# Substitutions in a minibinder against a dUTPase

The target was deoxyuridine 5'-triphosphate nucleotidohydrolase from Dinothrombium tinctorium.

Target sequence: MSLKPILKVKKITENAHLPQKCTEFSAGFDLFSAYDYVVNPKTRILIKTDLQFEFPENCYGRIAPRSSLASKFSIDIGAGVIDADFRGNVCVVFINNGKKKFDVKKGMRIAQIICEKYESPQIVEVDCLNKTERNEQGFGSTGL

Starting binder sequence: DPDQERAQELQERMREAVARNDADAFIAALRALNDHFESQGDDPPFPLGPEAMRQIFRDALRSQ

The predicted pose of the binder on its target:
């Protein structure tokens, strides 16, 4: 028997929808818009979820795009880090990279949130680092 | 992109249905949009039953 971590969620208004897991094995929970918006082409807006979160110990929230909206409407998500001590209204930076207006309706899935574990290491400056096989190879060298 | 064009067309149909106060057309377009997502293995944008879809339409009318 083990305890499952808990994500505590509070609704700010009756417009809020609780996060829902996409599938049993999905990393993220769907976020829903609390209001209607129109997002013009090549612009961004802040979409309110009307939710407040308290993440499990050693976790923060990462807001991520839904692949279906990205592929069908050229939607992207800006920013996305929800710090562990943030208790405000969680908002989604919603970017329309498409050529046409996008209508957001109350109750629509607009993004997802992932509870991610993180470390807060001490920063120590050094003169040299251990070498690795990859070493200084990066962007583009691994096929990214 | 045919998939993007279809998705955008269905949103346009929803917008036009609100503009002319046509609930049946709105719900039909919204269902078609959900079906379009599901046909490609994606979760629908509106995981709602008919009564909730009518409420979305009524809310959209108020926002005009």
């Amino acid at each position: 028997m083990s305890l499952k971590p808990i994500l505590k969620v509070k609704k700010i208004t009756e417009n809020a929808h609780l996060p829902q897991k996409c599938t049993e094995f999905s990393a993220g929970f769907d976020l829903f818009s609390a209001y209607d918006y129109v997002v013009n082409p090549k612009t961004r807006i802040l979409i309110k979820t009307d939710l407040q979160f308290e993440f499990p110990e050693n976790c923060y929230g990462r807001i991520a795009p839904r692949s279906s909206l990205a592929s069908k409407f050229s939607i992207d998500i800006g920013a996305g880090v929800i710090d562990a001590d943030f208790r405000g209204n969680v908002c989604v930076v919603f970017i329309n990279n498409g050529k046409k207006k996008f209508d957001v309706k109350k109750g629509m899935r607009i993004a997802q949130i992932i509870c991610e574990k993180y470390e807060s290491p001490q920063i120590v400056e050094v003169d040299c680092l251990n070498k690795t096989e990859r070493n200084e190879q990066g962007f583009g060298s691994t096929g990214l | 992109d045919p998939d993007q064009e279809r998705a955008q067309e269905l949103q346009e149909r929803m917008r036009e249905a609100v503009a002319r106060n046509d609930a049946d057309a709105f719900i039909a377009a919204l269902r078609a949009l959900n079906d379009h997502f599901e046909s490609q293995g994606d979760d629908p944008p509106f995981p709602l039953g008919p009564e909730a879809m009518r409420q979305i339409f009524r809310d959209a009318l108020r926002s005009q």

Nothing was measured at the bench; all structures and effects on binding were computed.

## Trial 1: Gln8→Arg and Gln11→Arg

Two glutamines in the binder's first helix became arginine. Gln8 had touched target Phe73 and Lys100; Gln11 had touched target Phe73, Phe102 and Asp103, hydrogen-bonding to the Asp103 backbone. Predicted binding trailed that of the starting design, which remained the incumbent (the best design so far). The variant could not be placed reliably. Added positive charge near target Lys100 may have been unfavorable.

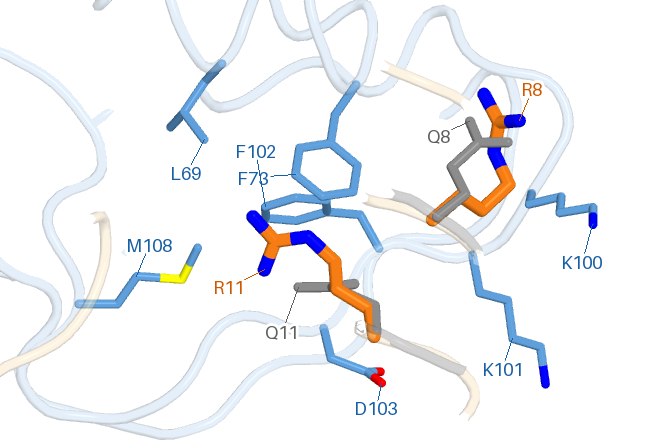
Gln8→Arg and Gln11→Arg overlaid on the earlier pose near target Phe73, Lys100 and Asp103, with old side chains gray, new ones orange and target residues blue. These views use one predicted model apiece and draw its polar contacts as dashes; the description keeps to bonds found in a majority of the models.

## Trial 2: Ala7→Ser and Phe46→Tyr

Binder Ala7, against target Lys72 and Phe73, became serine, and loop residue Phe46, against target Lys105 and Met108, became tyrosine. The pair was predicted to outperform the incumbent and was carried forward. Both residues kept their contacts, while Tyr46 also reached target Gly107 and hydrogen-bonded to the Lys105 backbone. Binder Leu33 and Asp43 gained contact with target Phe73 and Arg109, respectively. Adding a hydroxyl while preserving the aromatic ring plausibly helped, though neither substitution was tested alone.

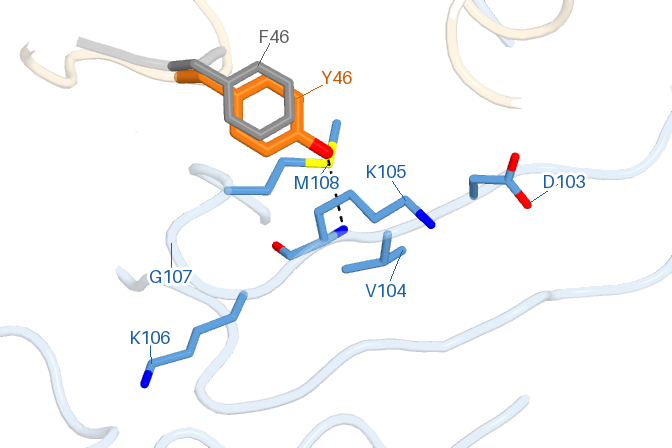
Phe46→Tyr beside target Lys105, Gly107 and Met108.

## Trial 3: Tyr46→His and Asp59→Asn

Histidine replaced binder Tyr46, which lay along target Lys105, Gly107 and Met108. Asparagine replaced Asp59, which grazed target Asp36 and Lys106 from the third helix. Following these substitutions, the binder was expected to bind far more weakly. No dependable pose emerged. The smaller, more polar histidine ring may have covered target Met108 poorly.

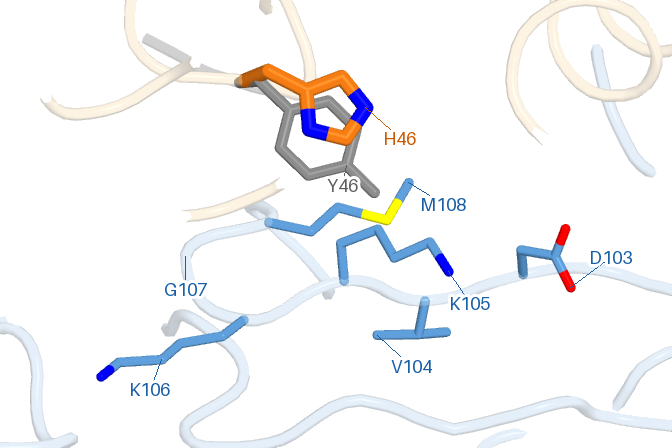
Tyr46→His overlaid on the earlier pose near target Lys105 and Met108.

## Trial 4: Gln8→Glu and Phe37→Met

Binder Gln8, beside target Phe73 and Lys100, became glutamate. Phe37, resting on target Ser68, Leu69, Lys72 and Phe73 from the second helix, became methionine. Computed binding fell far behind that of the incumbent. The new contacts were uncertain, but flexible methionine may have filled this patch less well than a rigid ring.

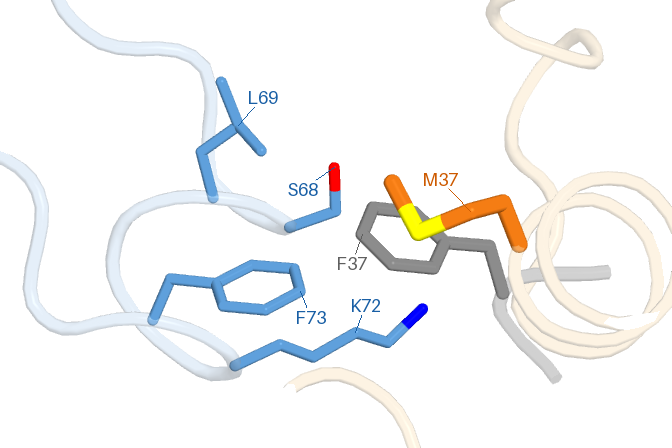
Phe37→Met among target Ser68, Leu69, Lys72 and Phe73.

## Trial 5: Gln8→Ile and Pro45→Ile

Isoleucine replaced both binder Gln8, on target Phe73 and Lys100, and loop residue Pro45, which touched target Met108 and shared a backbone-to-backbone hydrogen bond with Arg109. The pair was predicted to underperform the incumbent by a wide margin. Those contacts all survived, and Ile45 also reached target Leu69, so the contacts did not explain the loss.

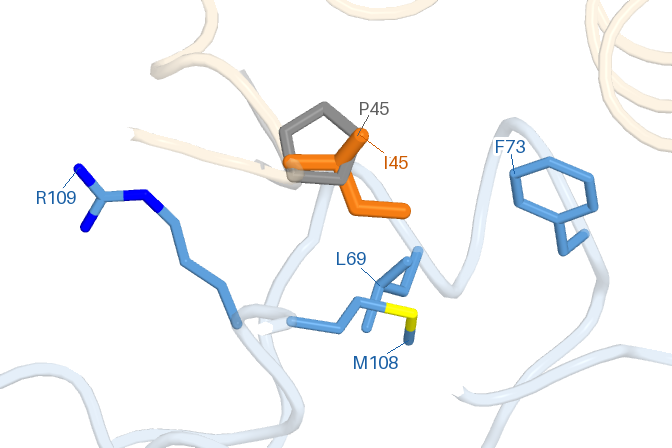
Pro45→Ile near target Leu69, Met108 and Arg109.

## Trial 6: Pro44→Tyr and Leu48→Ile

In the binder's loop, Pro44, whose backbone hydrogen-bonded to target Arg109, became tyrosine, and Leu48, which brushed target Gly107, became isoleucine. The resulting binder was modelled as binding much more weakly. Its position on the target was unresolved. Proline restricts the backbone, so removing it may have loosened the loop.

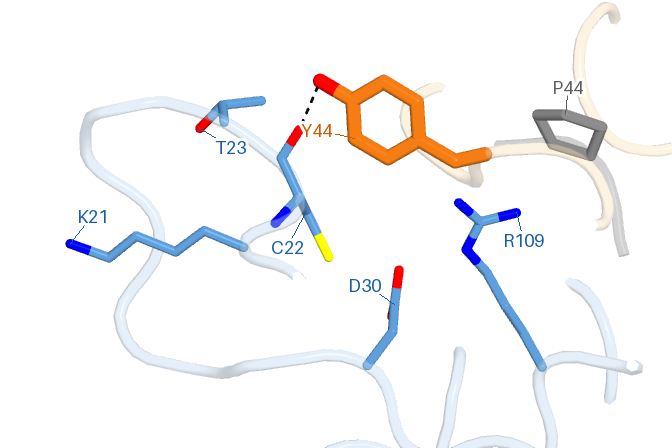
Pro44→Tyr near target Cys22, Asp30 and Arg109.

## Trial 7: Gln8→Phe and Asp59→Val

Phenylalanine replaced binder Gln8, next to target Phe73 and Lys100, and valine replaced Asp59, at the fringe of target Asp36 and Lys106. Predicted binding lagged far behind the incumbent's. Phe8 kept the same neighbors and Val59 settled against target Lys106, but binder Ser7, Leu33 and Asp43 lost contact with target Lys72, Phe73 and Arg109, respectively. The bulky ring may have shifted the binder.

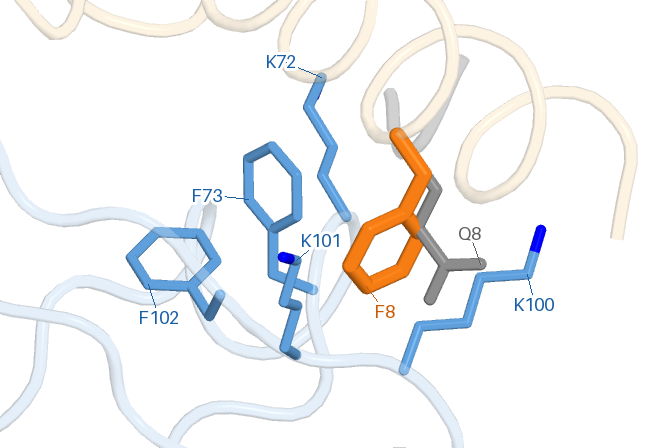
Gln8→Phe beside target Phe73 and Lys100.

## Trial 8: Gln4→Ala and Pro44→Thr

Binder Gln4, which touched target Lys72 and hydrogen-bonded to Ser74 and the Ser71 backbone, became alanine. Binder Pro44, hydrogen-bonded through its backbone to target Arg109, became threonine. This pair was computed to perform far below the incumbent. No reliable complex was obtained. Alanine cannot make side-chain hydrogen bonds, and losing Pro44 may again have relaxed the loop.

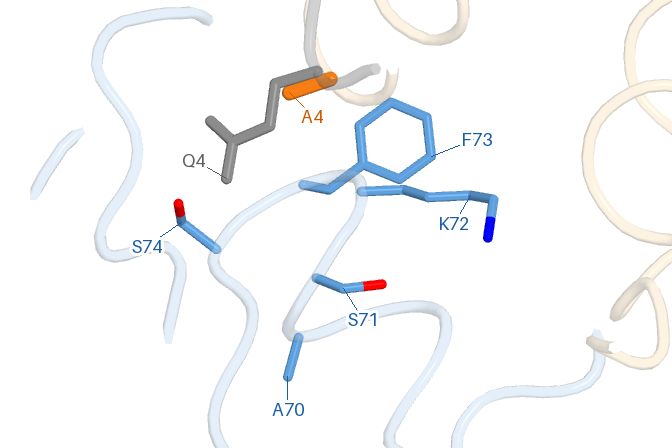
Gln4→Ala overlaid on the earlier pose near target Ser71, Lys72 and Ser74.

## Trial 9: Leu33→Lys and Pro45→Gly

Binder Leu33, against target Phe73, became lysine, and Pro45, against target Met108 and Arg109, became glycine. Afterward, the binder was predicted to bind far more weakly. It had no trustworthy placement. A charge beside the target's aromatic ring, or a floppy loop position without a side chain, could each have contributed.

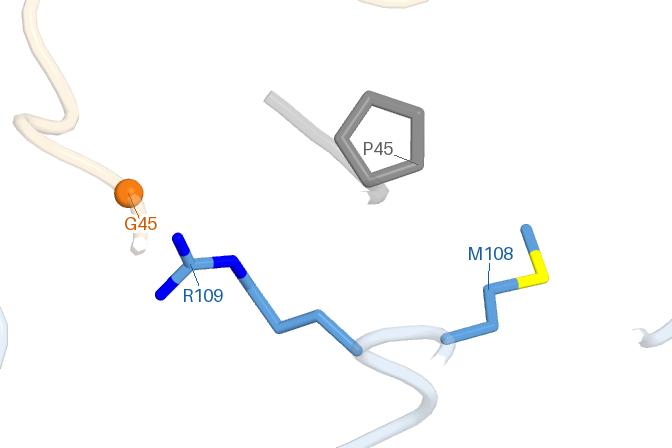
Pro45→Gly overlaid on the earlier pose near target Met108 and Arg109.

## Trial 10: Ser7→Ala, His36→Lys and Pro45→Leu

Binder Ser7, on target Lys72 and Phe73, reverted to alanine; His36, on target Lys72, became lysine; and Pro45, on target Met108, became leucine. Predicted binding surpassed that of the incumbent, and all three substitutions were kept.

Ala7 and Lys36 retained their neighbors. Leu45 preserved the backbone bond to target Arg109 and spanned target Leu69 and Met108. Binder Asp42 switched its salt bridge from target Lys72 to Arg66, which binder Phe37 now also touched, and binder Arg15 hydrogen-bonded to the target's Lys101 backbone. Binder Asp43 lost contact with target Arg109, and Tyr46 lost its hydrogen bond to target Lys105, suggesting that bond was dispensable.

Wider hydrophobic coverage may have helped. However, Ile45 had reached the same residues in a losing variant, so side-chain shape or the accompanying substitutions probably mattered.

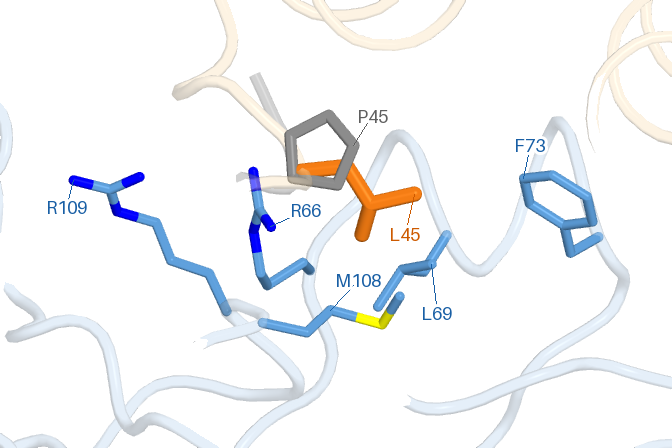
Pro45→Leu near target Leu69, Met108 and Arg109.

## Trial 11: Leu33→Trp and Leu45→Trp

Tryptophan replaced binder Leu33, on target Phe73, and Leu45, on target Leu69 and Met108. The pair was predicted to underperform the incumbent severely. The binding geometry was uncertain; one or both rings may have been too large for the space that leucine occupied.

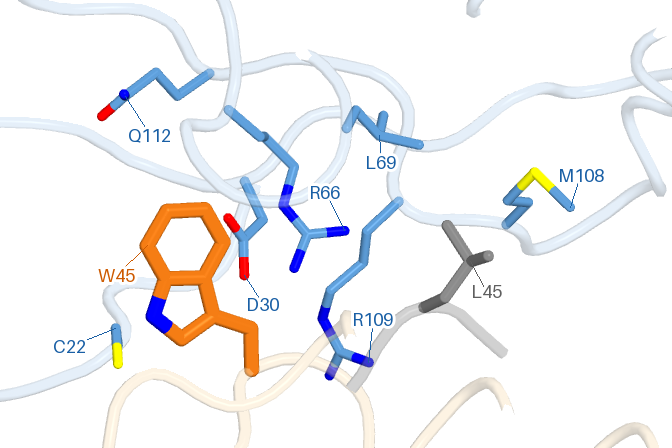
Leu45→Trp overlaid on the earlier pose near target Arg66, Leu69, Met108 and Arg109.

## Trial 12: Lys36→Arg, Phe37→Met and Ile56→Leu

Binder Lys36, on target Lys72, became arginine, and Ile56, on target Lys105, became leucine. Methionine replaced binder Phe37 amid target Arg66, Ser68, Leu69, Lys72 and Phe73. With these changes, the binder was expected to bind much more weakly. No credible pose was found. A second loss involving Met37 suggested that the ring mattered, though neither trial isolated it.

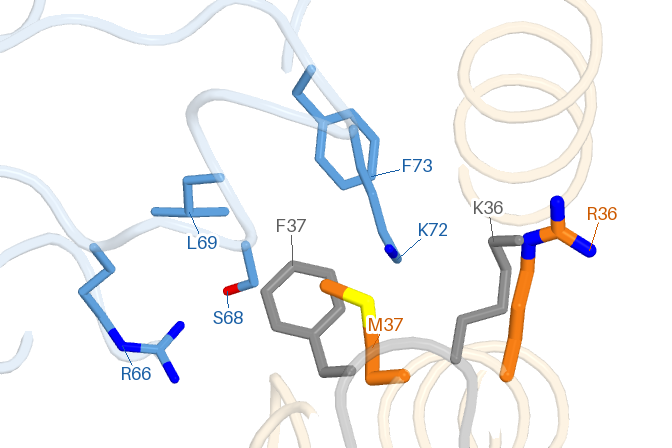
Phe37→Met and Lys36→Arg near target Leu69, Lys72 and Phe73.

## Trial 13: Lys36→Tyr and Ile56→Glu

Tyrosine replaced binder Lys36, beside target Lys72, and glutamate replaced Ile56, beside target Lys105. Modelled binding fell far short of the incumbent's. Both contacts persisted, but Glu56 sat near target Asp36, where like charges probably repelled. Although binder Asp43 and Pro47 gained contact with target Arg109, binder Asp3 lost its salt bridge to target Lys72, Arg15 its bond to target Lys101, and Leu33 its contact with target Phe73.

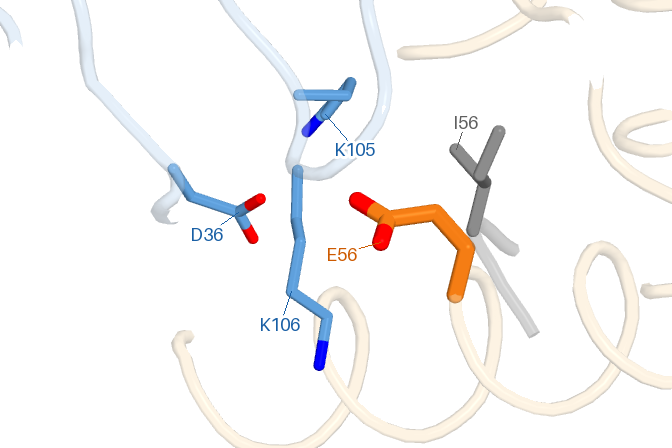
Ile56→Glu near target Asp36, Lys105 and Lys106.

## Trial 14: Gln8→Met and Arg15→Ala

Binder Gln8, against target Phe73 and Lys100, became methionine. Binder Arg15, which formed a salt bridge with target Asp103 and a hydrogen bond to the Lys101 backbone, became alanine. In the prediction, the pair greatly underperformed the incumbent. The complex could not be modelled reliably. Removing arginine plausibly cost the first helix a polar anchor, though Met8 may also have hurt.

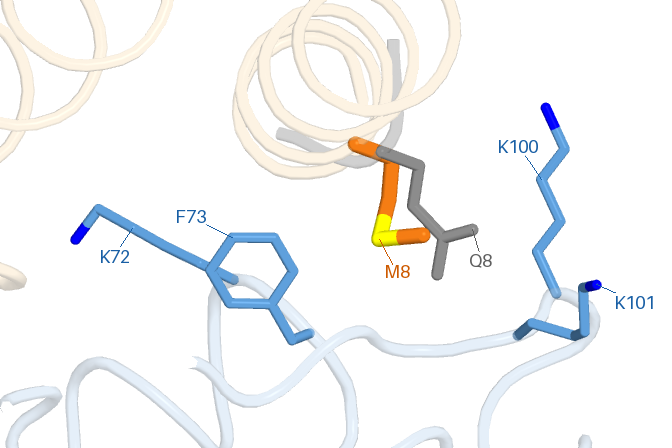
Gln8→Met near target Phe73, Lys100 and Lys101.

## Trial 15: Gln8→Ile and Gln40→Glu

Binder Gln8, on target Phe73 and Lys100, became isoleucine, and Gln40, which skimmed target Ser68 and Lys72 from the second helix, became glutamate. Following these substitutions, predicted binding was far weaker. No clear pose was available to explain it, but every replacement of Gln8 had accompanied a loss, making Ile8 a suspect.

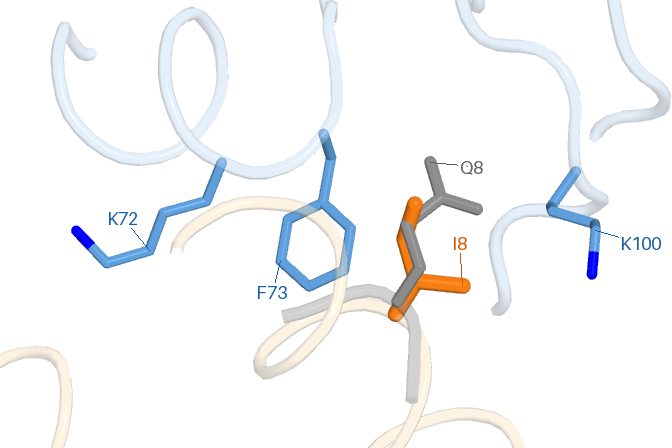
Gln8→Ile near target Lys72, Phe73 and Lys100.

## Trial 16: Leu30→Met and Gln40→Glu

Binder Leu30, a second-helix residue without lasting target contact, became methionine, while Gln40, at the edge of target Ser68 and Lys72, again became glutamate. Computed binding exceeded that of the incumbent, and both substitutions were carried forward. Glu40 formed a salt bridge with target Lys72, and Met30 made no consistent contact. Binder Lys36 now brought its like charge close to that lysine, while binder Asp3 no longer packed against it. The new salt bridge was the likeliest benefit, although Met30 could have acted through the binder's fold.

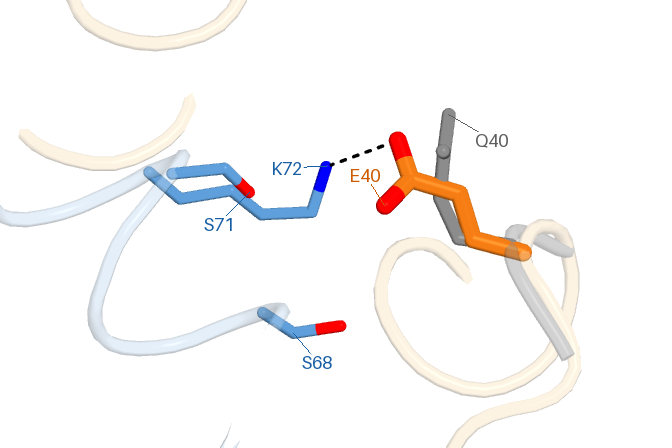
Gln40→Glu beside target Ser68, Ser71 and Lys72.

## Trial 17: Leu48→Glu and Met53→Ala

Binder Leu48 in the loop became glutamate, and Met53 in the third helix became alanine; neither had consistently touched the target. The pair was predicted to roughly match the incumbent, which was retained. Neither new residue engaged the target, probably explaining the tolerance. Binder Asp59 no longer sat close to target Asp36, without evident benefit.

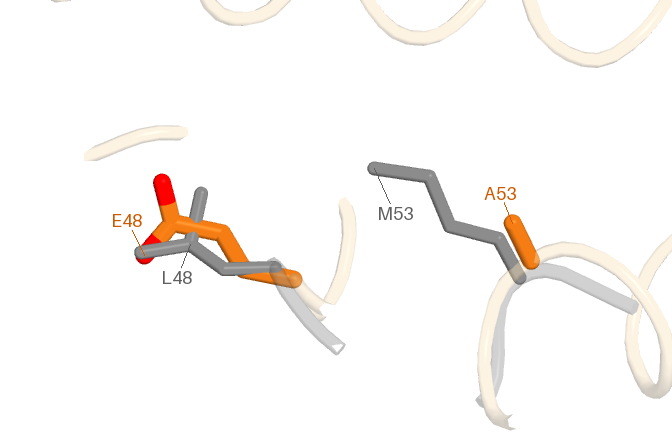
Leu48→Glu and Met53→Ala, with no target residue near enough to draw.

## Trial 18: Phe37→Ile and Asp42→Glu

Binder Phe37, amid target Arg66, Ser68, Leu69, Lys72 and Phe73, became isoleucine. Loop residue Asp42, salt-bridged to target Arg66 and hydrogen-bonded to Ser68, became glutamate. The binder was then predicted to bind more weakly. Glu42 preserved those interactions, but Ile37 reached only target Ser68 and Lys72, and binder Arg15 lost its bond to target Lys101. Reduced hydrophobic coverage at position 37 was the likelier cause.

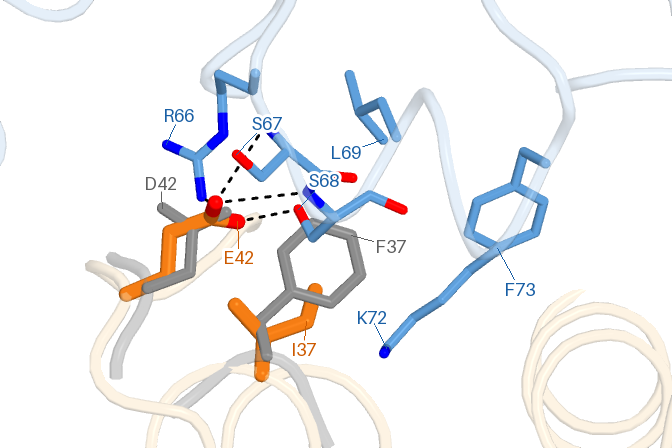
Asp42→Glu and Phe37→Ile near target Arg66, Ser68, Leu69 and Phe73.

## Trial 19: Phe37→Val, Glu40→Phe and Pro47→Glu

Binder Phe37, on the patch around target Leu69 and Phe73, became valine; Glu40, paired with target Lys72, became phenylalanine; and Pro47, on target Gly107, became glutamate. Predicted binding trailed the incumbent's by a large margin. Val37 merely grazed target Ser68, and Phe40 lay against target Ser68 and Lys72 without a salt bridge. Binder Gln11 lost contact with target Phe73, and Arg15 its bond to target Lys101. These losses apparently outweighed a new salt bridge from Glu47 to target Arg109 and the restored bond from Tyr46 to target Lys105.

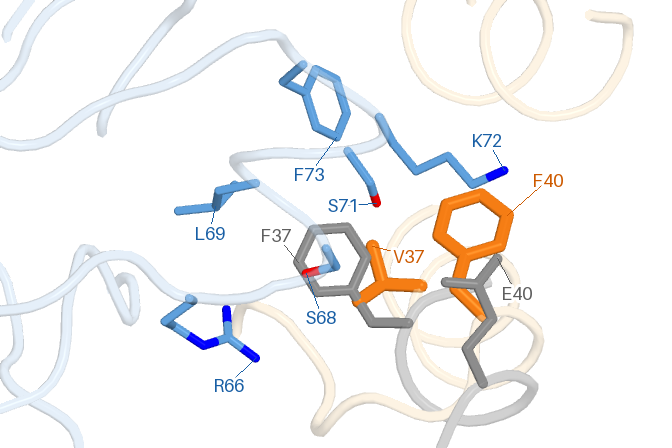
Phe37→Val and Glu40→Phe near target Ser68, Leu69, Lys72 and Phe73.

## The final design

The best design came from trial 16 and was predicted to bind far better than the start. It carried Leu30→Met, His36→Lys, Gln40→Glu, Pro45→Leu and Phe46→Tyr, and its interface was modelled with confidence.

Final binder sequence: DPDQERAQELQERMREAVARNDADAFIAAMRALNDKFESEGDDPLYPLGPEAMRQIFRDALRSQ

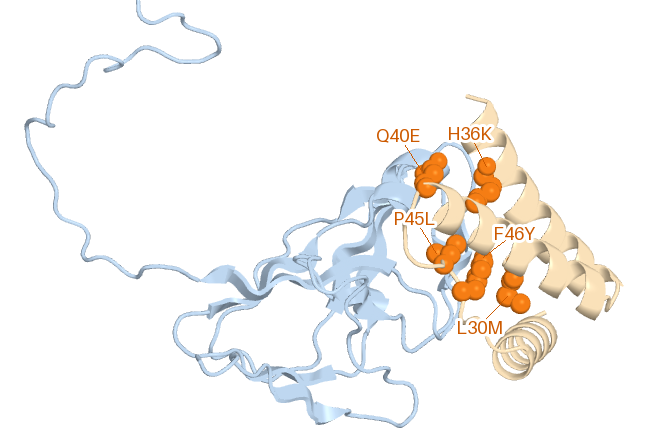
The final complex, with the target pale blue, the binder pale orange and side chains differing from the start as orange spheres.

## What this target wants from a binder

The predictions favored well-fitted hydrophobic coverage of target Leu69, Phe73 and Met108. On the binder, that meant an aromatic Phe37, medium-sized Leu33 and Leu45, a small residue at position 7, and Tyr46 along target Lys105 and Met108.

Around that patch, they favored complementary polar groups: binder Asp3 and Glu40 for target Lys72, Asp42 for target Arg66 and Ser68, and Arg15 for target Asp103. The favored designs also kept binder Gln4, Gln8 and Gln11, along with Pro44 and the loop's backbone bonds to target Arg109. Binder positions 48 and 53 tolerated change.

Because substitutions came in groups, individual preferences remained inferences. The predictions argued against replacing binder Gln8 or Pro44, trading Phe37 for an aliphatic residue or Tyr46 for histidine, truncating Gln4 or Arg15, crowding positions 33 and 45 with tryptophan, and placing an acid at position 56 near target Asp36.